# Design review: a minibinder against a HotDog domain

An exposed β-strand edge offers backbone hydrogen bonds to any strand that lines up with it, but a binder must also suit the side chains around it. In this target, an acyl-CoA thioesterase-like N-terminal HotDog domain-containing protein from Alphaproteobacteria, the edge carries acidic groups and lies beside a helix that mixes small, nonpolar and charged residues.

Target sequence: MIQDFLTKLKNRQEFDQSLDISPYAKMMGFRLMREGGELTTVMKFNADLVGSPFPPALHGGTIASLLEMAALMQLIWTIDMTDNSQPFPKTIDVTIDYLRSGKPVDTYARAKVFRRGRRFATLHSEAWQIDQKKPIAAAMLHFQMID

Starting binder, 73 residues: HRHRRRRMTFVFYLKDSDGDPATVYATLVIEEDDDEKRVRVSLRYRNPKADTPELTGLVLYKLDRYIQLPQSR

The predicted pose of the binder on its target:
């Protein structure tokens, strides 16, 4: 499943597809979209993602999952473009700033690589809903790439 | 005068309830800043090699169902 995604990234194809890499990703309704050279992870809204009922707001954990998935996909993209094969990255830590409540609508995230060495990588991820200039959350993530 | 600003820090030490003493622990830190109206959540694994390849967000989502992780507002 992840291999199909990696193949499309290697071929630099534009796409929009379900990110069914695990039961958890499927439950979150993650989609991966490459449009105009940008990689965007989408969390399609569904009612099971609501944590607070008044006013309705997304679970903070679902937003965290989106931020992490966007960072992971961006890192895999980066590794796949520069290296022949690498171990699947593992999260060391994540620090999330919750800036605005997540409304019960679709949520988008993108990430950028801040720093990458042979063993570790640092990424920044932002999530937004309606206006990308007003993110609802942002995260700094560290990944271990090799043992 | 610094103490007039309310910043609260909560630290949780997470342990796998099914594991032996070598089971991975994680540290969860929740920081609330009334002045900035922001919430910061940090999760750090003590031993990333021992963790199964699960997304950190899954851990936070499971915890959110228990403890209602704060959001801004």
């Amino acid at each position: 499943m992840i291999q199909d995604f990696l193949t499309k990234l290697k071929n630099r194809q534009e796409f929009d597809q379900s990110l069914d890499i695990s039961p958890y990703a499927k439950m979150m309704g993650f989609r991966l979209m490459r449009e105009g050279g940008e990689l965007t992870t989408v969390m399609k809204f569904n009612a099971d993602l609501v944590g607070s009922p008044f006013p309705p707001a997304l679970h903070g954990g679902t937003i965290a999952s989106l931020l992490e998935m966007a960072a992971l996909m961006q890192l895999i993209w980066t590794i796949d473009m520069t290296d022949n094969s690498q171990p699947f990255p593992k999260t060391i830590d994540v620090t999330i700033d919750y800036l605005r409540s997540g409304k019960p609508v679709d949520t988008y995230a993108r990430a950028k690589v801040f720093r990458r060495g042979r063993r570790f990588a640092t990424l920044h991820s932002e999530a937004w809903q309606i206006d990308q200039k007003k993110p609802i959350a942002a995260a700094m993530l560290h990944f271990q790439m090799i043992d | 005068h610094r103490h007039r600003r309310r910043r609260m820090t909560f630290v949780f030490y997470l342990k796998d309830s099914d594991g032996d003493p070598a089971t991975v622990y994680a540290t969860l830190v929740i920081e609330e800043d009334d002045d900035e109206k922001r919430v910061r959540v940090s999760l750090r694994y003590r031993n990333p090699k021992a963790d199964t390849p699960e997304l950190t967000g899954l851990v936070l989502y499971k915890l959110d169902r228990y403890i209602q992780l704060p959001q801004s507002r």

All structures and outcomes here are computed, with verdicts resting on predicted interface scores and not on measured affinities.

Initially, the binder's third strand pairs with the target's edge from I92 to Y98, while its helix lies against target Y24, H59, S65, E68 and their neighbours. Each trial makes one change to the incumbent, the best design so far.

## 1. R38I

Binder R38, on the third strand, only grazes target Y98 and L99. With isoleucine, the design scores level with the incumbent, which stays. I38 makes the same glancing contacts, suggesting that neither side chain adds much directly.

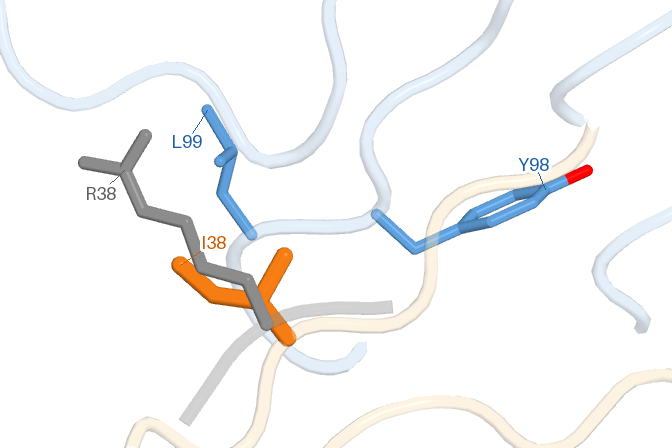
R38I beside target Y98 and L99, with the old side chain gray, the new one orange and target residues blue. The close-ups each come from a single predicted structure, whose polar contacts are dashed; a bond that most other predictions lack is treated as absent in the text.

## 2. S72K

S72, in the binder's tail, has a backbone hydrogen bond with target S101. Lysine leaves the modelled interaction essentially unchanged and is not kept. K72 finds no lasting partner, so that bond appears dispensable.

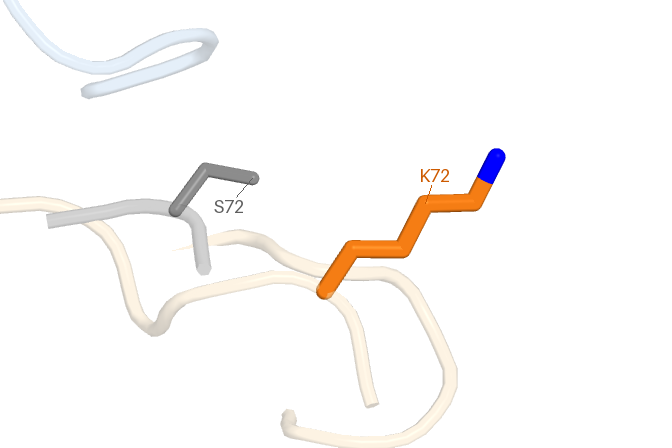
S72K, with the old binder laid onto the new pose and no target residue near enough to draw.

## 3. P53V

P53, early in the binder's helix, has no consistent contact with the target. The valine variant scores far above the incumbent and replaces it.

The pose shifts, and V53 settles against target S65, E68 and M69. Binder K49 gains a backbone hydrogen bond with target T91, and P48 reaches target Q144, although hydrogen bonds from binder S42 and G57 are lost. Valine offers a branched nonpolar surface and lifts proline's backbone constraint, which may let the helix and preceding loop seat better.

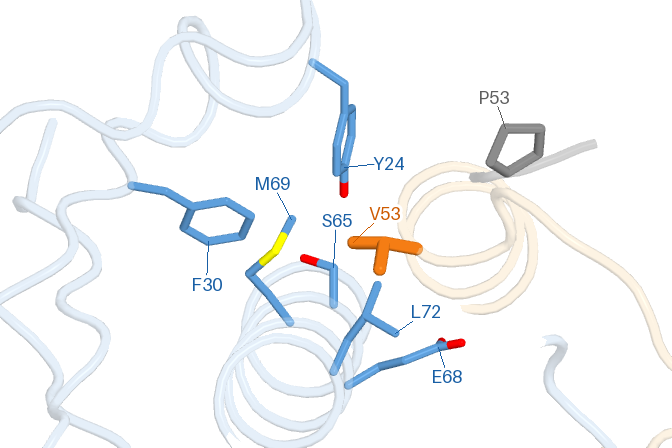
P53V among target Y24, F30, S65, E68, M69 and L72, with the old binder laid onto the new pose.

## 4. L60V

Farther along the binder's helix, L60 brushes target G61, A64, I96 and Y98. The modelled interaction gets stronger with valine, and this change is carried forward alongside P53V.

V60 nestles against target G60, G61 and A64. Glycine and alanine leave the target helix almost bare here, so a shorter side chain probably allows a closer fit. On the binder's strand, S42 regains its hydrogen bond to target T95 and L43 meets target V94, while R44 loses its salt bridge to target D93.

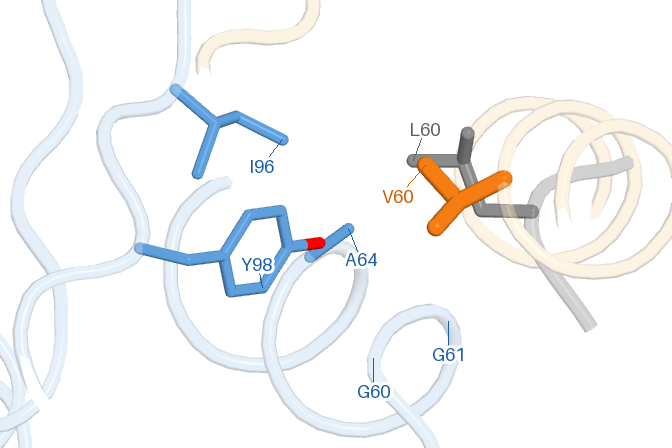
L60V with target G60, G61, A64, I96 and Y98.

## 5. S42R

Binder S42 rests against target T95 and hydrogen-bonds to it across the paired strands. Arginine underperforms badly in silico, so serine stays. R42 still touches T95 but lacks the hydrogen bond, and binder L43 and P48 lose packing. Despite new contacts elsewhere, a small hydroxyl seems to suit this spot better than a long cation.

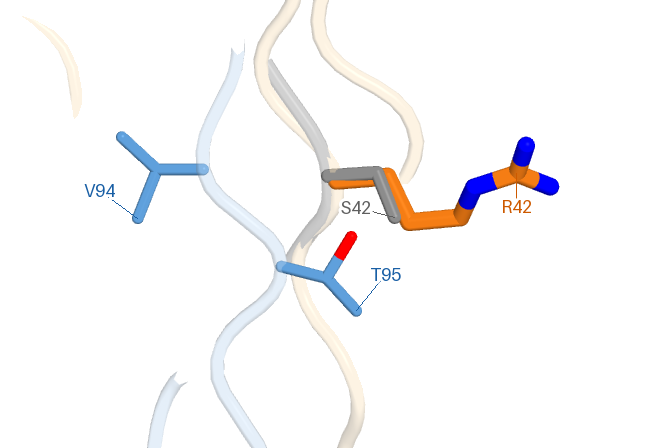
S42R beside target V94 and T95.

## 6. Y45F

Binder Y45 pairs its backbone with target I92 and leans on T91. Removing its hydroxyl gives a design that scores below the incumbent and is dropped. F45 keeps both contacts, and those elsewhere show gains as well as a loss, leaving the decline unexplained.

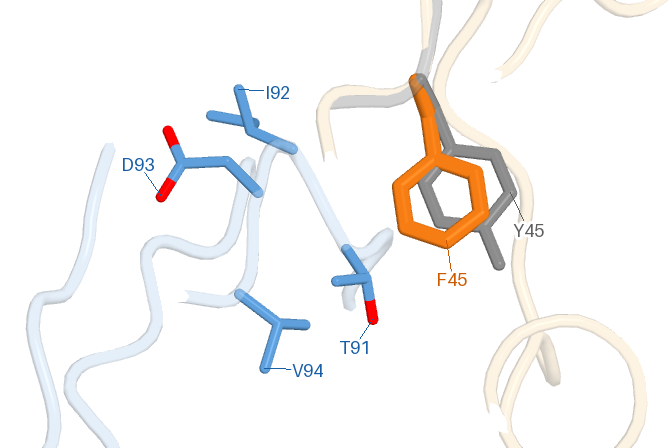
Y45F with target T91, I92, D93 and V94.

## 7. E31D

E31, on the binder's second strand, does not regularly touch the target. Aspartate scores about the same, and the incumbent stands. D31 is equally uninvolved, as might be expected when an acid away from the interface is merely shortened.

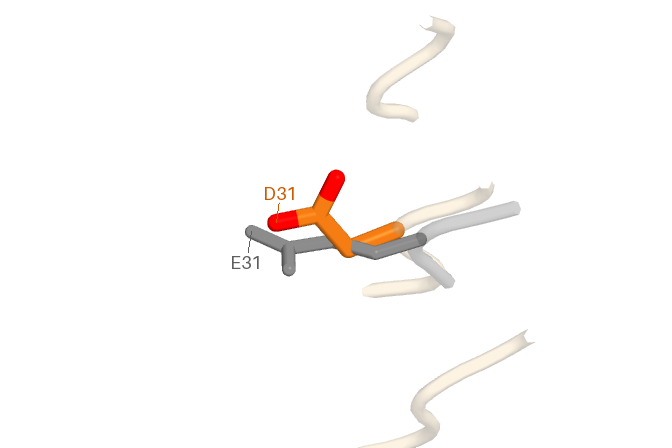
E31D, with no target residue close enough to show.

## 8. T52M

At the start of the binder's helix, T52 hydrogen-bonds to target E68 and T91 and sits against the latter. Methionine makes the modelled interaction much weaker and is rejected. M52 keeps the packing but makes neither bond, which points to the threonine hydroxyl as a link between the target's helix and strand.

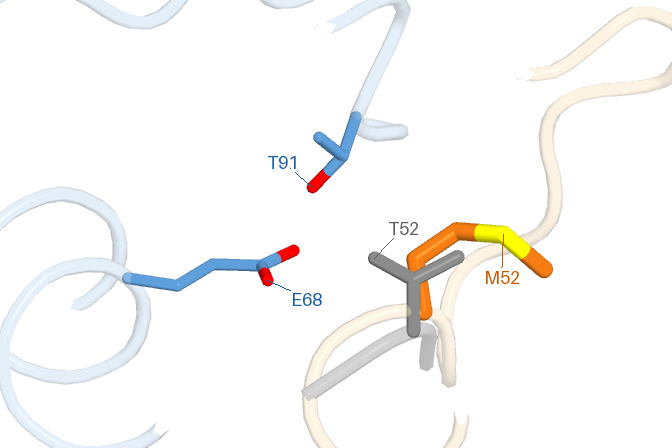
T52M with target E68 and T91.

## 9. R44F

On the binder's pairing strand, R44 lies against target D93. The phenylalanine variant scores far below the incumbent and is discarded. It has no reliable predicted placement, so its contacts cannot be read. A cation plausibly suits the neighbouring acid better than a nonpolar ring does, even without a salt bridge.

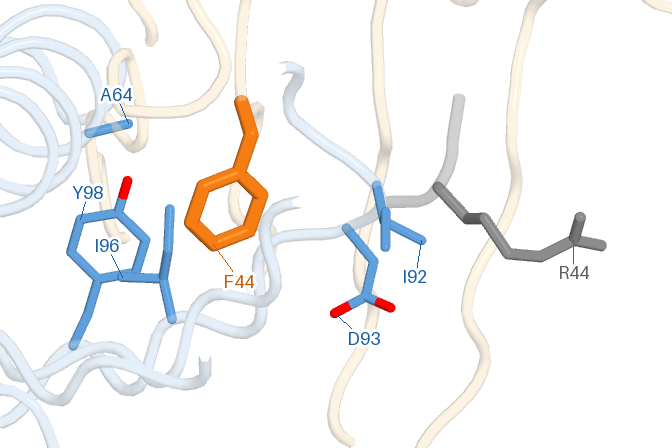
R44F laid onto the earlier design's pose, with target A64, I92, D93, I96 and Y98.

## 10. V39L

Binder V39 meets target Y98 through both backbone hydrogen bonding and packing. Leucine underperforms in silico, and valine remains. L39 preserves both interactions, so the contacts offer no explanation, though valine's greater preference for β-strands may contribute.

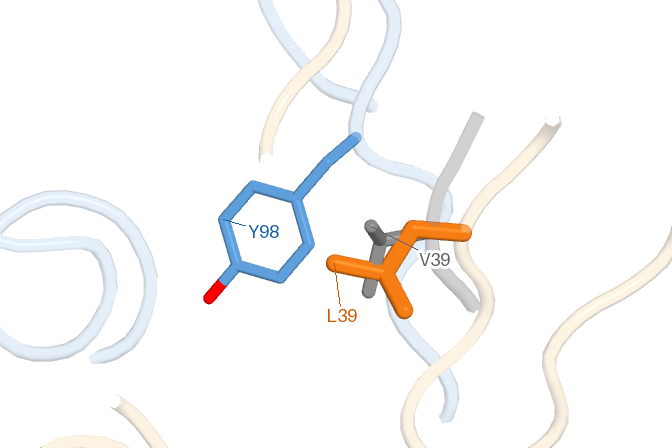
V39L beside target Y98.

## 11. R38M

In the incumbent, binder R38 just skims target Y98. With methionine the design scores far lower and is set aside. The prediction settles on no dependable arrangement of the complex. Since isoleucine is tolerated here in the starting design, lost charge alone is an unconvincing explanation, and the cause remains open.

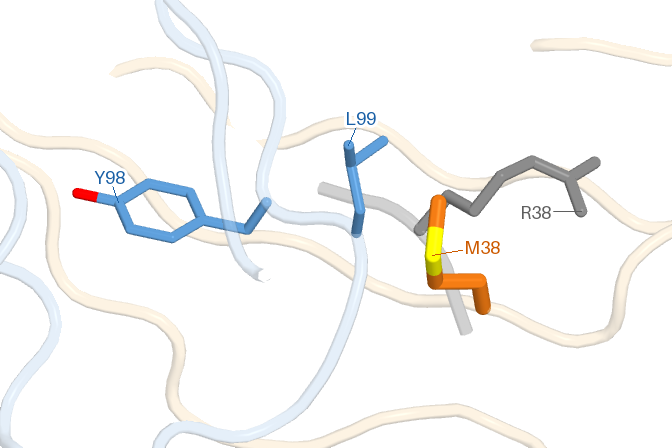
R38M laid onto the earlier design's pose, near target Y98 and L99.

## 12. R40W

Binder R40 lies across target T95 and forms a salt bridge with D97. Tryptophan greatly weakens the modelled interaction and is not adopted. No trustworthy binding geometry emerges. The missing charge pair is a likely cause, and the bulky ring may add to the cost.

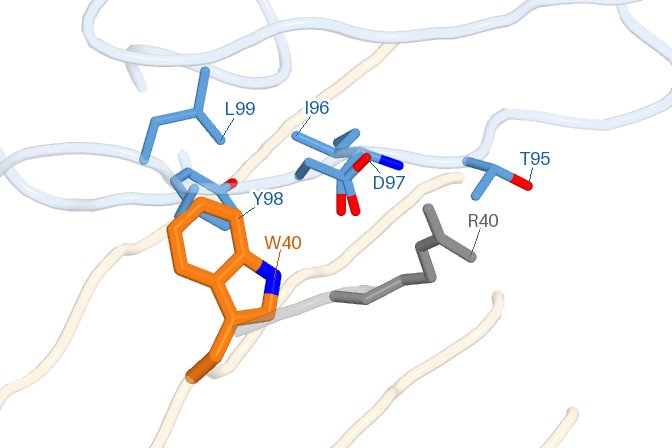
R40W laid onto the earlier design's pose, with target T95, I96, D97, Y98 and L99.

## 13. T52H

This change puts a polar ring in place of binder T52, which bridges target E68 and T91. The variant scores far below the incumbent, so threonine stays. H52 hardly reaches E68, and binder V39 and S42 lose contacts along the strand. Taken with methionine, this suggests a need for a compact, precisely placed hydroxyl.

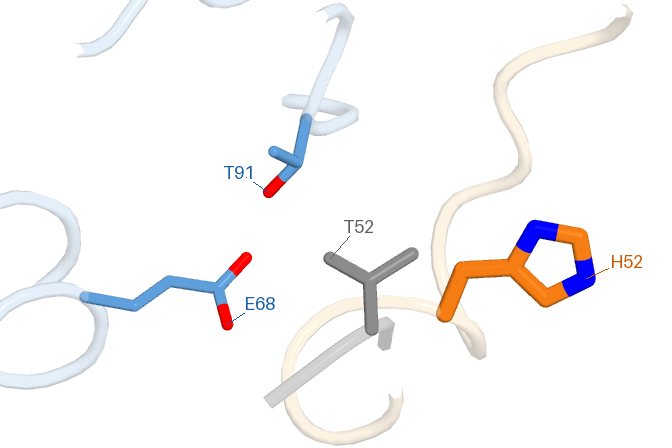
T52H with target E68 and T91.

## 14. D51N

D51, in the loop before the binder's helix, has only marginal contact with target F88. Its amide counterpart underperforms by a wide margin in silico and is dropped. N51 lightly touches target K90 and T91, while binder V39 and S42 lose contacts. The local contacts explain little; aspartate might stabilize the start of the helix, where negative charge is generally favorable.

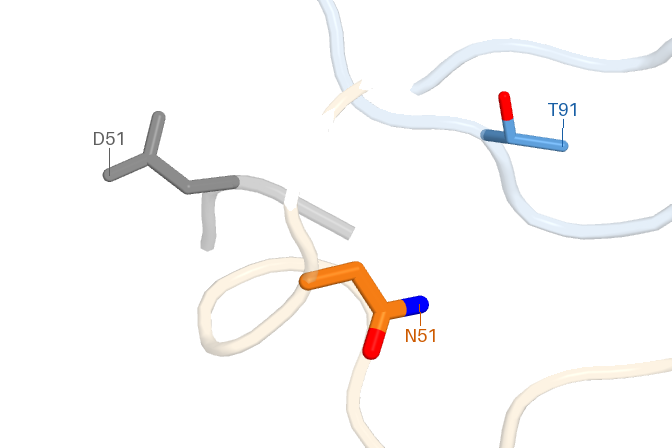
D51N near target T91, with the old binder laid onto the new pose.

## 15. V53T

Binder V53 now fits against target Y24, S65, E68 and M69, with a backbone hydrogen bond to S65. Swapping one methyl for a hydroxyl makes the modelled interaction far weaker, and valine is retained. T53 leaves that patch for target F88, and several strand contacts disappear. Because the two residues are similar in shape, nonpolar character is probably what matters.

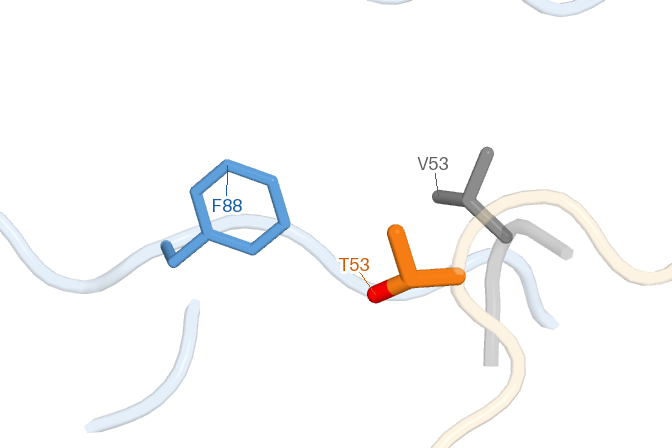
V53T near target F88, with the old binder laid onto the new pose.

## 16. K49Q

Binder loop residue K49 bonds backbone to backbone with target T91. Glutamine scores far below lysine and is not carried forward. Q49 keeps that bond, but binder V39, S42 and L43 lose packing. Nothing at the changed position itself accounts for so large a drop.

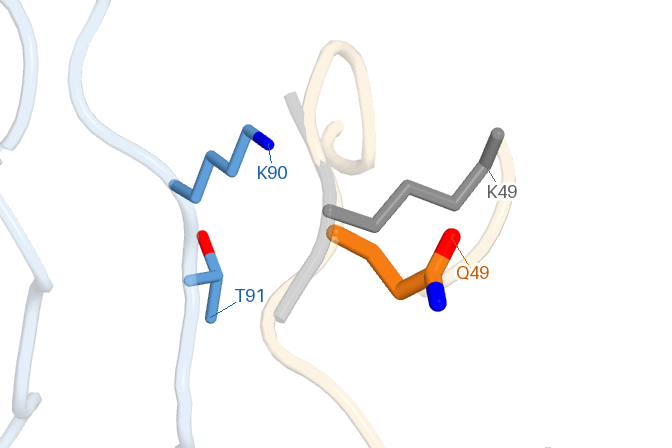
K49Q beside target K90 and T91.

## 17. R40Q

Glutamine replaces binder R40, the partner of target T95 and D97. This variant heavily underperforms in silico, leaving the incumbent in place. Q40 still lies against T95 and even hydrogen-bonds to D97, but cannot form a salt bridge. Together with tryptophan, it implies that the positive charge is important.

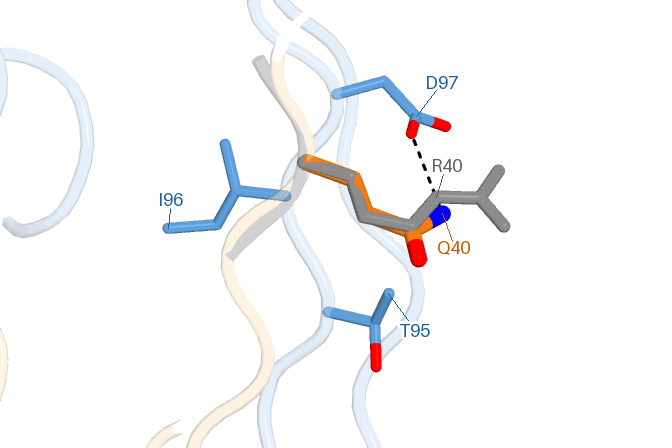
R40Q with target T95, I96 and D97.

## The resulting design and what the target wants

The best design combines P53V and L60V. It scores far above the start, and its interface is predicted with confidence.

Final sequence: HRHRRRRMTFVFYLKDSDGDPATVYATLVIEEDDDEKRVRVSLRYRNPKADTVELTGLVVYKLDRYIQLPQSR

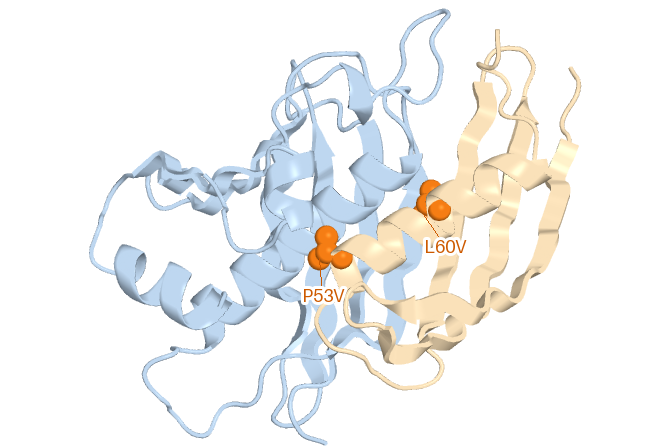
The final complex, with the target pale blue, the binder pale orange and the side chains changed by P53V and L60V as orange spheres.

Along the target's edge, the predictions favor a strand in which binder V39, V41, L43 and Y45 pair with target Y98, I96, V94 and I92, extended by binder K49 against target T91. Between these, they favor arginine at binder positions 40 and 44, facing target D97 and D93, and serine at 42, facing target T95.

In the binder's helix, they favor a small hydroxyl at 52 to bridge target E68 and T91, a compact nonpolar group at 53 for the patch around target M69, and a short branched side chain at 60 against the glycine-rich surface.

The predictions argue against removing the charge at binder 40, placing a nonpolar ring at 44, enlarging 39, 42 or 52, or making 53 polar. They also favor keeping binder R38, Y45, K49 and D51, where even modest changes can score lower for reasons the contacts do not reveal.